# Tuning a minibinder against a DUF222 domain-containing protein

A tryptophan stood out on this helical site, with arginines for neighbors and a mix of aliphatic and acidic side chains beyond them. The target was a DUF222 domain-containing protein from Actinomycetes, possibly just one domain of it, and the design was a 92-residue minibinder.

Target sequence: MTEAIDLALADKTQETPAIEALVGVALTGTDRAFIERCCLKAGSSTSSGAKLLGIAGLCLGHTARRFGRLSPEAIRLARSLAARARLDPSDVSTNAIDGHDDITWILRRARAKWRRGRR

Starting binder: MTEIQVFEINEDQIEFVREKIEEILKNTDEDRVLKYRVPKDEAESIYNKIQRIFKAFAKKYGKEHKRLKASKLPADKNGYASIYAVRFADKV

The predicted pose of the binder on its target:
């Protein structure tokens, strides 16, 4: 799976296949930590194009929806990508904004459940 | 087990799209993923129709609209865009 991302970082013609692979992993994968590593790899690289960066943020949103949590590093990346997309959608596609909105909603929902469970 | 159901469709087939979206709403225990491959020229229109379908079904089923997500991906080199229509399980 990370090989598809590595190919896209070396060769821009491989970016669309990497995007599709990452979305598939984020929507079907069973290992949250692995999905996060793939998203962090794609979303932290200076070689990633605006579309792949935006999709990395979106897929962190999918991960949050599926698993109910994210690592602090993943949350920081998603917030950063969304901020970049708001400033310039040609730098990071607006998919990142969509992903960060999901994360915000999921984490607020999880916090509300935790408060209720505290009695 | 999550599986992505893939359909190649165009704008003339929006009733098929609606039927499949309604089917994924009937099972609440699993994440359900539909992938629609569409001509890039029709992608925005089909995406907007899917969003309207989600809004209609969210109204019909209450809060389940927050578990419905449509995402539009960039077109590939063959001129097709992927639209993912997802129903996330209520397990979170």
């Amino acid at each position: 799976m990370t090989e598809a991302i590595d190919l896209a970082l070396a060769d821009k013609t491989q970016e669309t296949p990497a995007i599709e692979a990452l979305v598939g992993v984020a929507l079907t994968g069973t290992d949250r930590a692995f999905i996060e590593r793939c998203c962090l790899k794609a979303g932290s690289s200076t070689s990633s194009g605006a579309k792949l960066l935006g999709i990395a943020g979106l897929c962190l949103g999918h991960t949050a929806r599926r698993f109910g949590r994210l690592s602090p590093e993943a949350i920081r990346l998603a917030r950063s990508l969304a901020a970049r997309a708001r400033l310039d959608p040609s730098d990071v596609s607006t998919n990142a904004i969509d992903g960060h909105d999901d994360i915000t909603w999921i984490l607020r929902r999880a916090r509300a459940k935790w408060r209720r469970g505290r009695r | 087990m999550t599986e992505i159901q893939v359909f190649e469709i165009n704008e003339d087939q929006i009733e098929f799209v609606r039927e499949k979206i309604e089917e994924i709403l009937k099972n609440t225990d699993e994440d359900r993923v539909l992938k629609y491959r569409v001509p890039k020229d029709e992608a925005e229109s089909i995406y907007n129709k899917i969003q309207r379908i989600f809004k209609a079904f969210a109204k019909k089923y209450g809060k389940e609209h927050k578990r419905l997500k449509a995402s539009k991906l960039p077109a590939d080199k063959n001129g097709y865009a992927s639209i993912y229509a997802v129903r996330f399980a209520d397990k979170v």

All structures and binding effects here were computed, not measured. Each trial mutated the template, meaning the best design up to that point, and mutation labels always refer to the binder.

## Trial 1: K66R/K69R/S71P

The prediction for K66R/K69R/S71P put its effect on binding as strongly unfavorable, so the starting design remained the template. Binder Lys69, on strand 3, had formed salt bridges with target Asp98 and Asp102, whereas arginine bridged only to Asp102. Binder position 66 lost its backbone hydrogen bond to target Arg65. Proline, lacking a backbone NH, may also have distorted the strand, but no single mutation could be blamed.

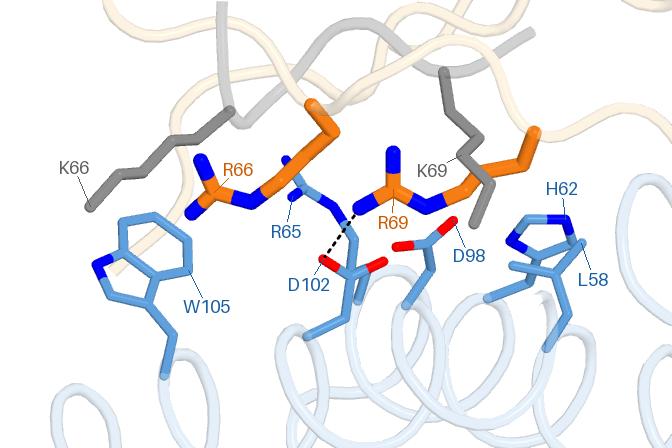
K69R and K66R near target Arg65, Asp98, Asp102 and Trp105, with the old binder laid onto the new pose (old side chains gray, new orange, target blue). These views use one predicted model apiece and draw its polar contacts as dashes; a bond that most other predictions lack is treated as absent in the text.

## Trial 2: K66E/K72L/P74V

Against this target, K66E/K72L/P74V was predicted to be unfavorable and was dropped. Binder Glu66 kept the backbone bond to target Arg65 and still lay against Trp105. Binder Leu72 grazed target Asn95 and binder Val74 met target Lys51, as their predecessors had. Those contacts explained little, though nearby binder Leu73 did lose target Ile19.

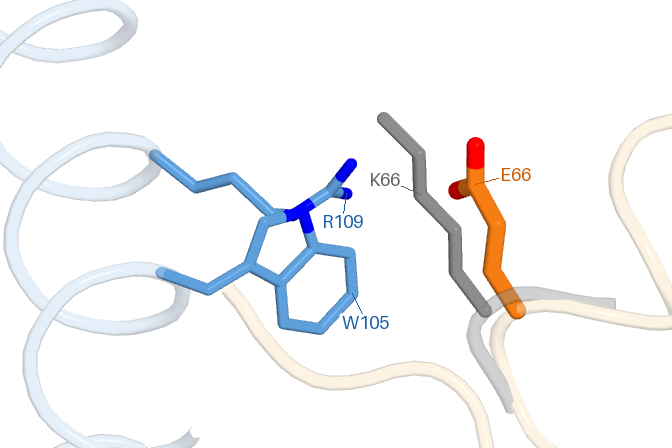
K66E beside target Trp105 and Arg109.

## Trial 3: T2I/K69Y/K72L

The predicted consequence of T2I/K69Y/K72L was much weaker binding. Binder Tyr69 rested against target His62 and Arg65, but a neutral ring could not replace lysine's salt bridges to Asp98 and Asp102. Since the other mutated positions kept their contacts, the missing charge seemed the likeliest cause. Binder Asp31 also lost its bridge to target Arg66.

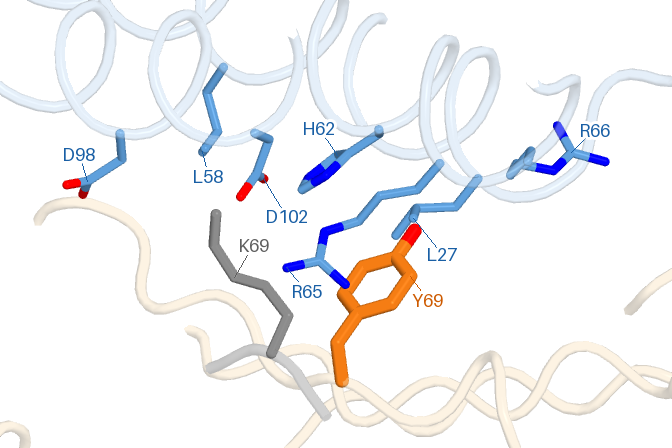
K69Y among target His62, Arg65, Asp98 and Asp102.

## Trial 4: K66N/K69P/A75L

For K66N/K69P/A75L, the computed effect on binding was strongly unfavorable. Binder Pro69 had no lasting hold on the target, so the aspartate bridges were gone. Binder Asn66 gave up target Trp105 and the backbone bond to Arg65, while binder Leu75, like alanine, only brushed target Thr16. The loop and the start of strand 3 appeared to have let go together.

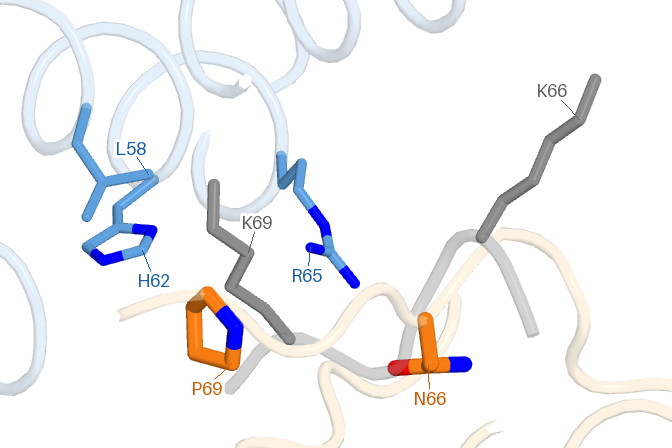
K69P and K66N near target Leu58, His62 and Arg65, with the old binder laid onto the new pose.

## Trial 5: I4M/K35I/A75T

I4M/K35I/A75T was modelled as an unfavorable match for the target. Binder Lys35, on strand 2, had paired with target Glu20, which isoleucine could not do, and binder Ser82 lost its hydrogen bond to the same glutamate. Binder Met4 still covered target Thr28, and position 75 stayed marginal. The thinner polar network around Glu20 was a plausible cause.

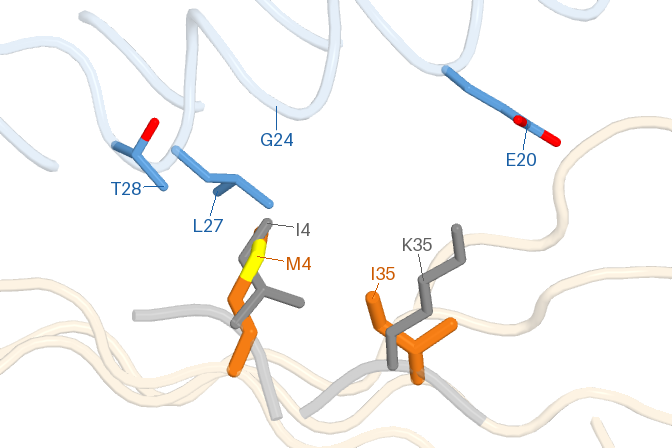
I4M and K35I with target Glu20, Gly24, Leu27 and Thr28.

## Trial 6: K35N/K69Y/F88E

The expected result of K35N/K69Y/F88E was greatly weakened binding. No reliable bound arrangement emerged, leaving only the old contacts to reason from. The binder lost the lysines that had paired with target Glu20, Asp98 and Asp102, along with the ring that had lain against target Leu27, Arg65 and Arg66.

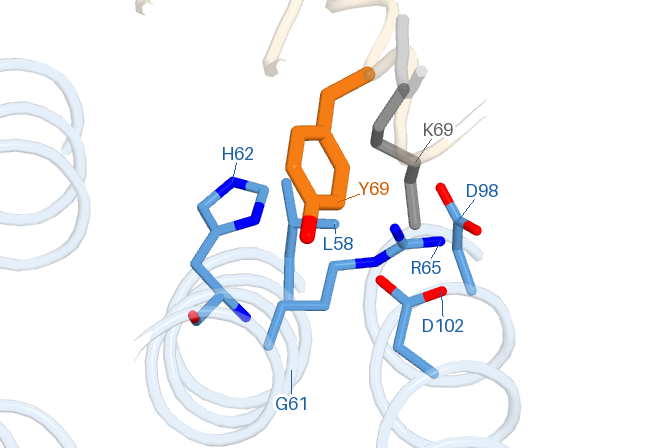
K69Y near target His62, Arg65, Asp98 and Asp102, with the variant laid onto the earlier design's pose.

## Trial 7: S71M/Y84R

The calculation for S71M/Y84R gave a strongly unfavorable effect on binding. Binder Tyr84, on strand 4, had hydrogen-bonded to target Glu20 while covering Val23 and Leu27. Arginine made a salt bridge to Glu20 but left Leu27. Binder Met71 gained target Leu58 and His62, yet binder Leu73 lost target Ile19 and Ile55, and binder Ser82 lost Glu20. The gains apparently did not repay the losses.

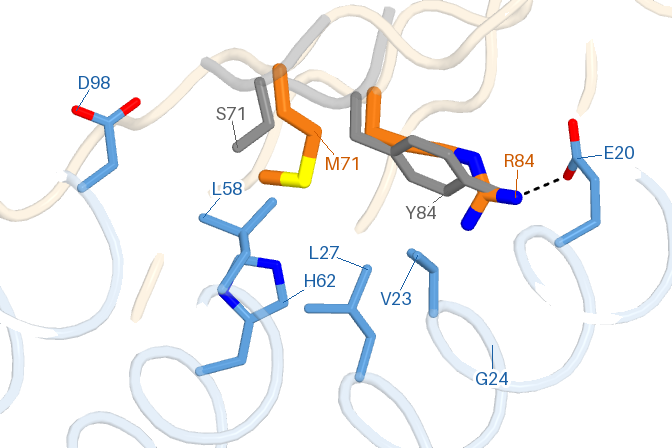
Y84R and S71M with target Glu20, Val23, Leu27, Leu58 and His62.

## Trial 8: D31L/F88M

With this target, D31L/F88M was predicted to be strongly unfavorable, and the binder could not be placed with confidence. Binder Asp31 had bridged to target Arg66, and binder Phe88 had spanned target Leu27, Arg65 and Arg66. Flexible methionine may have been a poor substitute for a flat ring, although the trial did not separate the mutations.

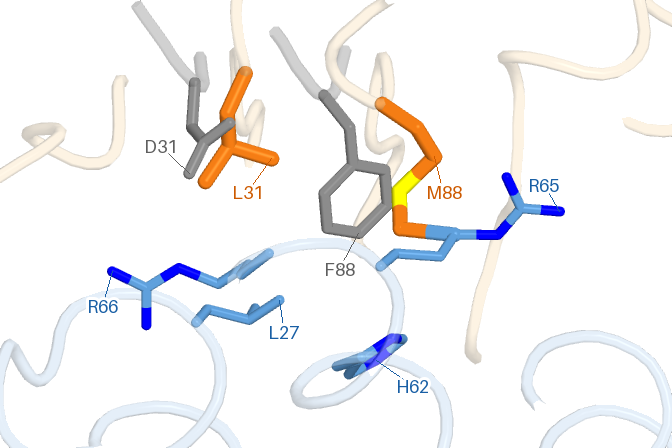
F88M and D31L with target Leu27, His62, Arg65 and Arg66.

## Trial 9: T2I/K66L/K72L

The modelled consequence of T2I/K66L/K72L was weaker binding. Binder Ile2 still met target Thr28, binder Leu66 kept target Trp105 and the backbone bond to Arg65, and binder Leu72 still skimmed target Asn95. The contacts did not explain the decline.

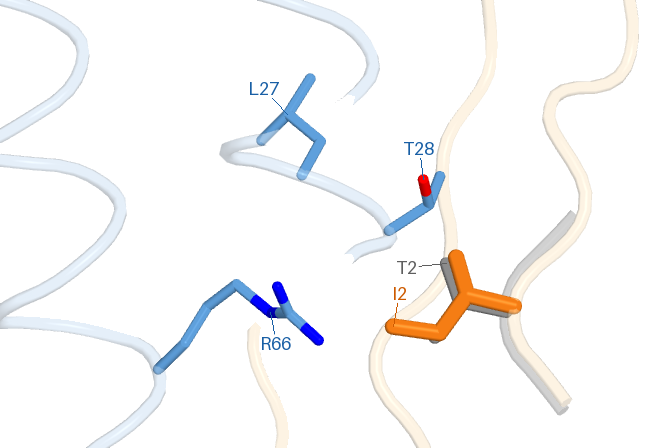
T2I near target Leu27, Thr28 and Arg66.

## Trial 10: T2W/Y84G

For T2W/Y84G, the predicted effect on binding was strongly unfavorable, with no trustworthy pose. Glycine removed the binder side chain that had engaged target Glu20, Val23 and Leu27, and it also tends to destabilize strands. Bulky tryptophan may have fitted poorly where binder Thr2 had touched target Thr28.

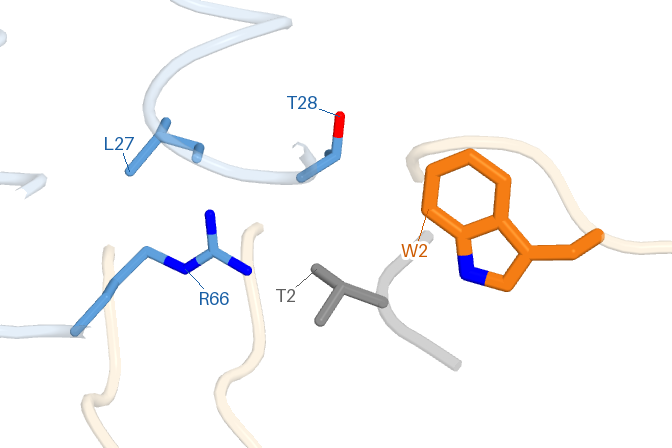
T2W near target Leu27, Thr28 and Arg66, with the variant laid onto the earlier design's pose.

## Trial 11: R67N/A89P

Against the target, R67N/A89P was predicted to be favorable, and it became the template. Binder Arg67 had sat close to target Arg109, so neutral asparagine probably relieved a repulsion. Binder Pro89 leaned on target Arg66, where alanine had made no lasting contact, and may have stiffened its loop. Neighboring binder Phe88 also gained target His62. Either mutation, or both, could have supplied the benefit.

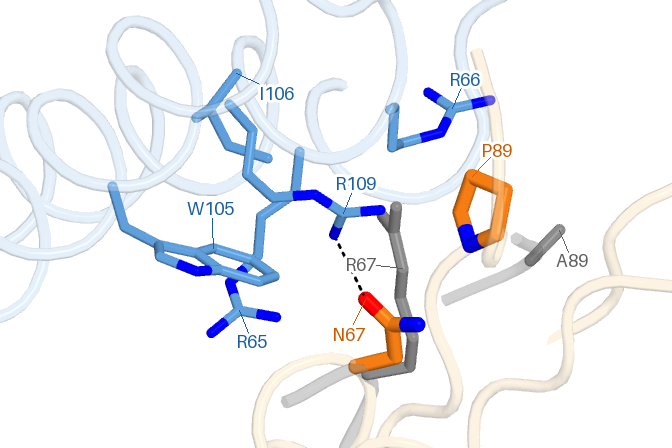
R67N and A89P with target Arg65, Arg66, Trp105 and Arg109.

## Trial 12: D31L/F88Y/K91L

The computed result of D31L/F88Y/K91L was weaker binding than the new template's. Binder Leu31 reached target Arg66, and binder Leu91 reached target Trp105 and Arg109. Binder Tyr88, however, hydrogen-bonded to target His62 while leaving Leu27 and Arg66, and binder Lys69 lost its bridge to target Asp98. Extra packing at the edge seemingly could not offset these central losses.

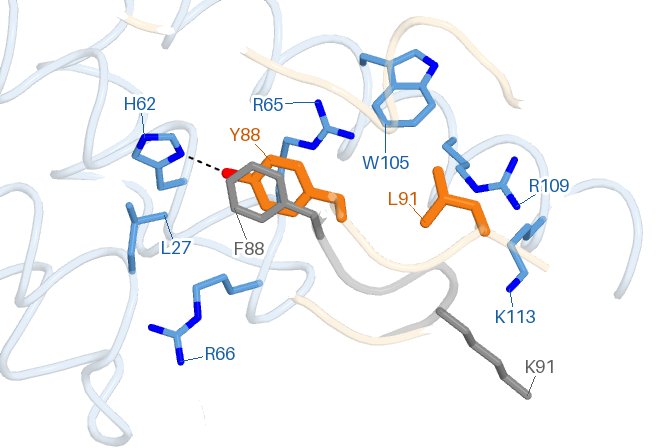
F88Y and K91L with target Leu27, His62, Trp105 and Arg109.

## Trial 13: K66R/L68I/Y84V

The prediction for K66R/L68I/Y84V showed an unfavorable effect on binding. Binder Arg66 and Ile68 added hydrogen bonds to target Arg65, but the new arginine brought positive charge near target Arg109. Binder Val84, short and without a hydroxyl, lost target Glu20 and Val23 and scarcely reached Leu27. As in trial 7, binder Leu73 and Ser82 also lost contacts, suggesting that tyrosine helped seat this side of the sheet.

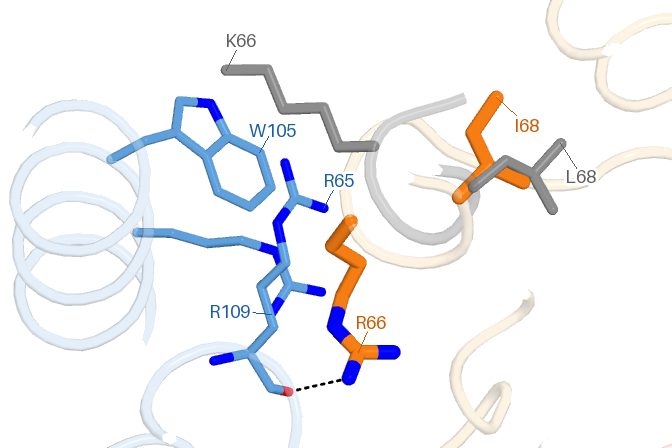
K66R and L68I near target Arg65, Trp105 and Arg109, with the old binder laid onto the new pose.

## Trial 14: I4T/N67Y/K69R

I4T/N67Y/K69R was computed to be unfavorable for this target. Binder Tyr67 gained target Trp105, and this time binder Arg69 kept the bridges to target Asp98 and Asp102. The smaller binder Thr4 nearly lost target Thr28, and binder Lys72 lost a backbone hydrogen bond to target Asn95. Those losses may have mattered, so arginine's own effect remained uncertain.

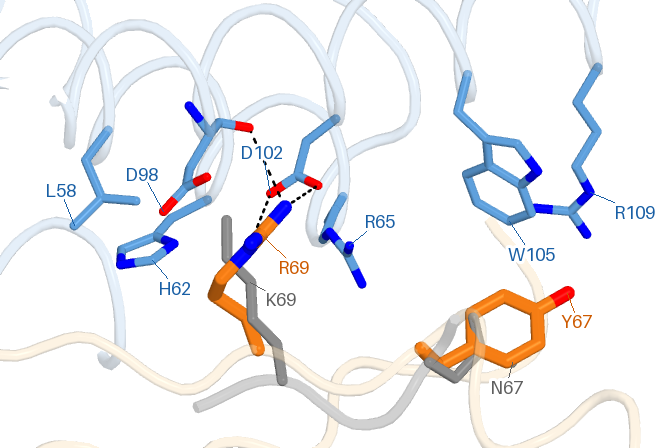
K69R and N67Y with target Arg65, Asp98, Asp102 and Trp105.

## Trial 15: P39K/F88Y/V92Q

The predicted consequence of P39K/F88Y/V92Q was much weaker binding. Binder Tyr88 again traded target Leu27 for a hydrogen bond to His62. Binder Val92 had rested on target Phe67 and Gly68, whereas glutamine merely grazed Lys113. With binder Lys39 off the interface, lost nonpolar packing was the likelier explanation.

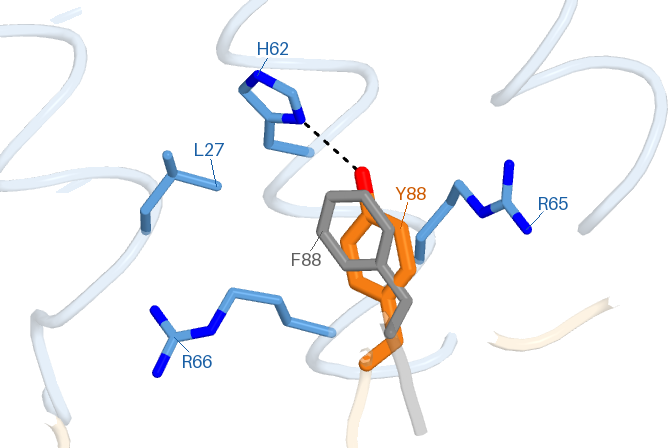
F88Y among target Leu27, His62, Arg65 and Arg66.

## Trial 16: Y36F/V86I

For Y36F/V86I, the modelled effect on binding was unfavorable. Binder Ile86 still touched target Leu27, but binder Phe88 lost that leucine and binder Leu73 lost target Ile19. The extra carbon may have crowded a snug patch. Binder position 36 engaged the target in neither form, though an effect on the fold remained possible.

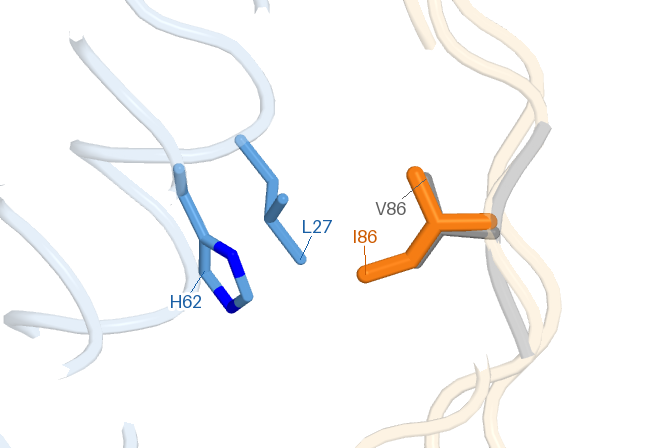
V86I beside target Leu27 and His62.

## Trial 17: D31L/P39K/Q51K

D31L/P39K/Q51K was predicted to be a favorable match for the target and became the template. Binder Asp31 no longer had a stable partner, and leucine settled against target Arg66, presumably along its aliphatic stem. Binder Lys39 and Lys51 stayed off the interface. Elsewhere, binder Pro74 gained target Ile55 and binder Asp76 gained target Thr16, while binder Pro89 left Arg66. D31L had earlier appeared in losing variants that also replaced binder Phe88, so keeping that ring may have made the difference, but leucine's contribution was never isolated.

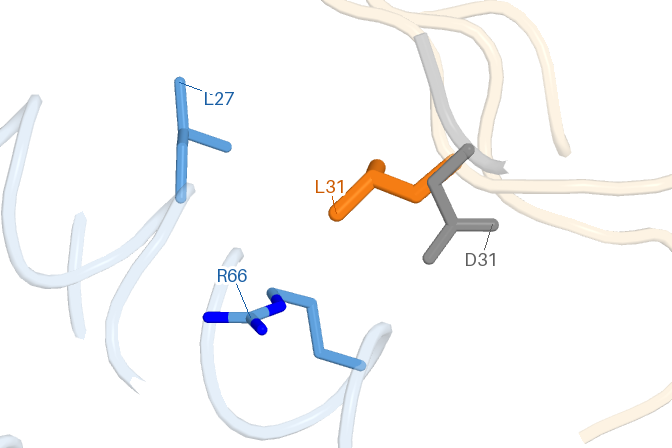
D31L beside target Leu27 and Arg66.

## The best design and what the target wanted

The best design carried D31L/P39K/Q51K/R67N/A89P, from trials 11 and 17. It was predicted to bind far better than the start, with a confidently modelled interface.

Final binder: MTEIQVFEINEDQIEFVREKIEEILKNTDELRVLKYRVKKDEAESIYNKIKRIFKAFAKKYGKEHKNLKASKLPADKNGYASIYAVRFPDKV

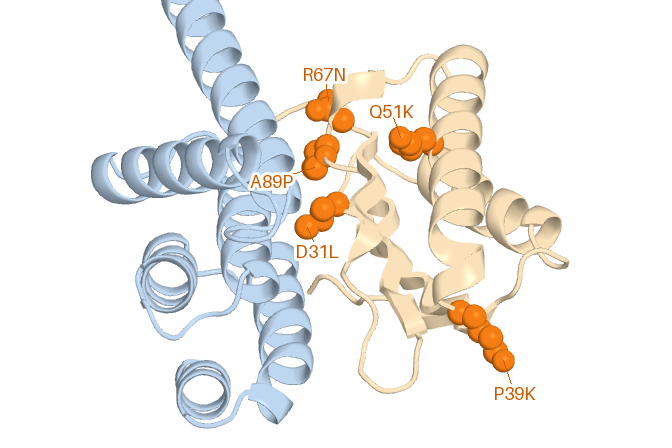
The whole final complex, target pale blue and binder pale orange, with side chains that differ from the start as orange spheres.

Because mutations always came in groups, the preferences at each position were inferences. The predictions favored close nonpolar packing around target Leu27, supplied by binder Val33, Tyr84, Val86 and Phe88. Binder Leu73 and Pro74 extended that surface toward target Ile19 and Ile55, and binder Thr2 and Ile4 covered target Thr28.

They also favored matching the site's charges locally. Target Glu20 took a lysine at binder position 35 and hydroxyls at 82 and 84, while target Asp98 and Asp102 took binder Lys69. The basic edge suited neutral binder residues at 31 and 67, with leucine against target Arg66 and asparagine ending up hydrogen-bonded to target Arg109. Binder Lys66 lay on target Trp105, with its backbone bonded to Arg65.

The predictions disfavored variants that removed the lysine at binder position 35 or 69, put proline in strand 3, or replaced Tyr84 or Phe88, even with something as mild as F88Y. New contacts at the rim did not rescue designs that had loosened their grip on target Leu27.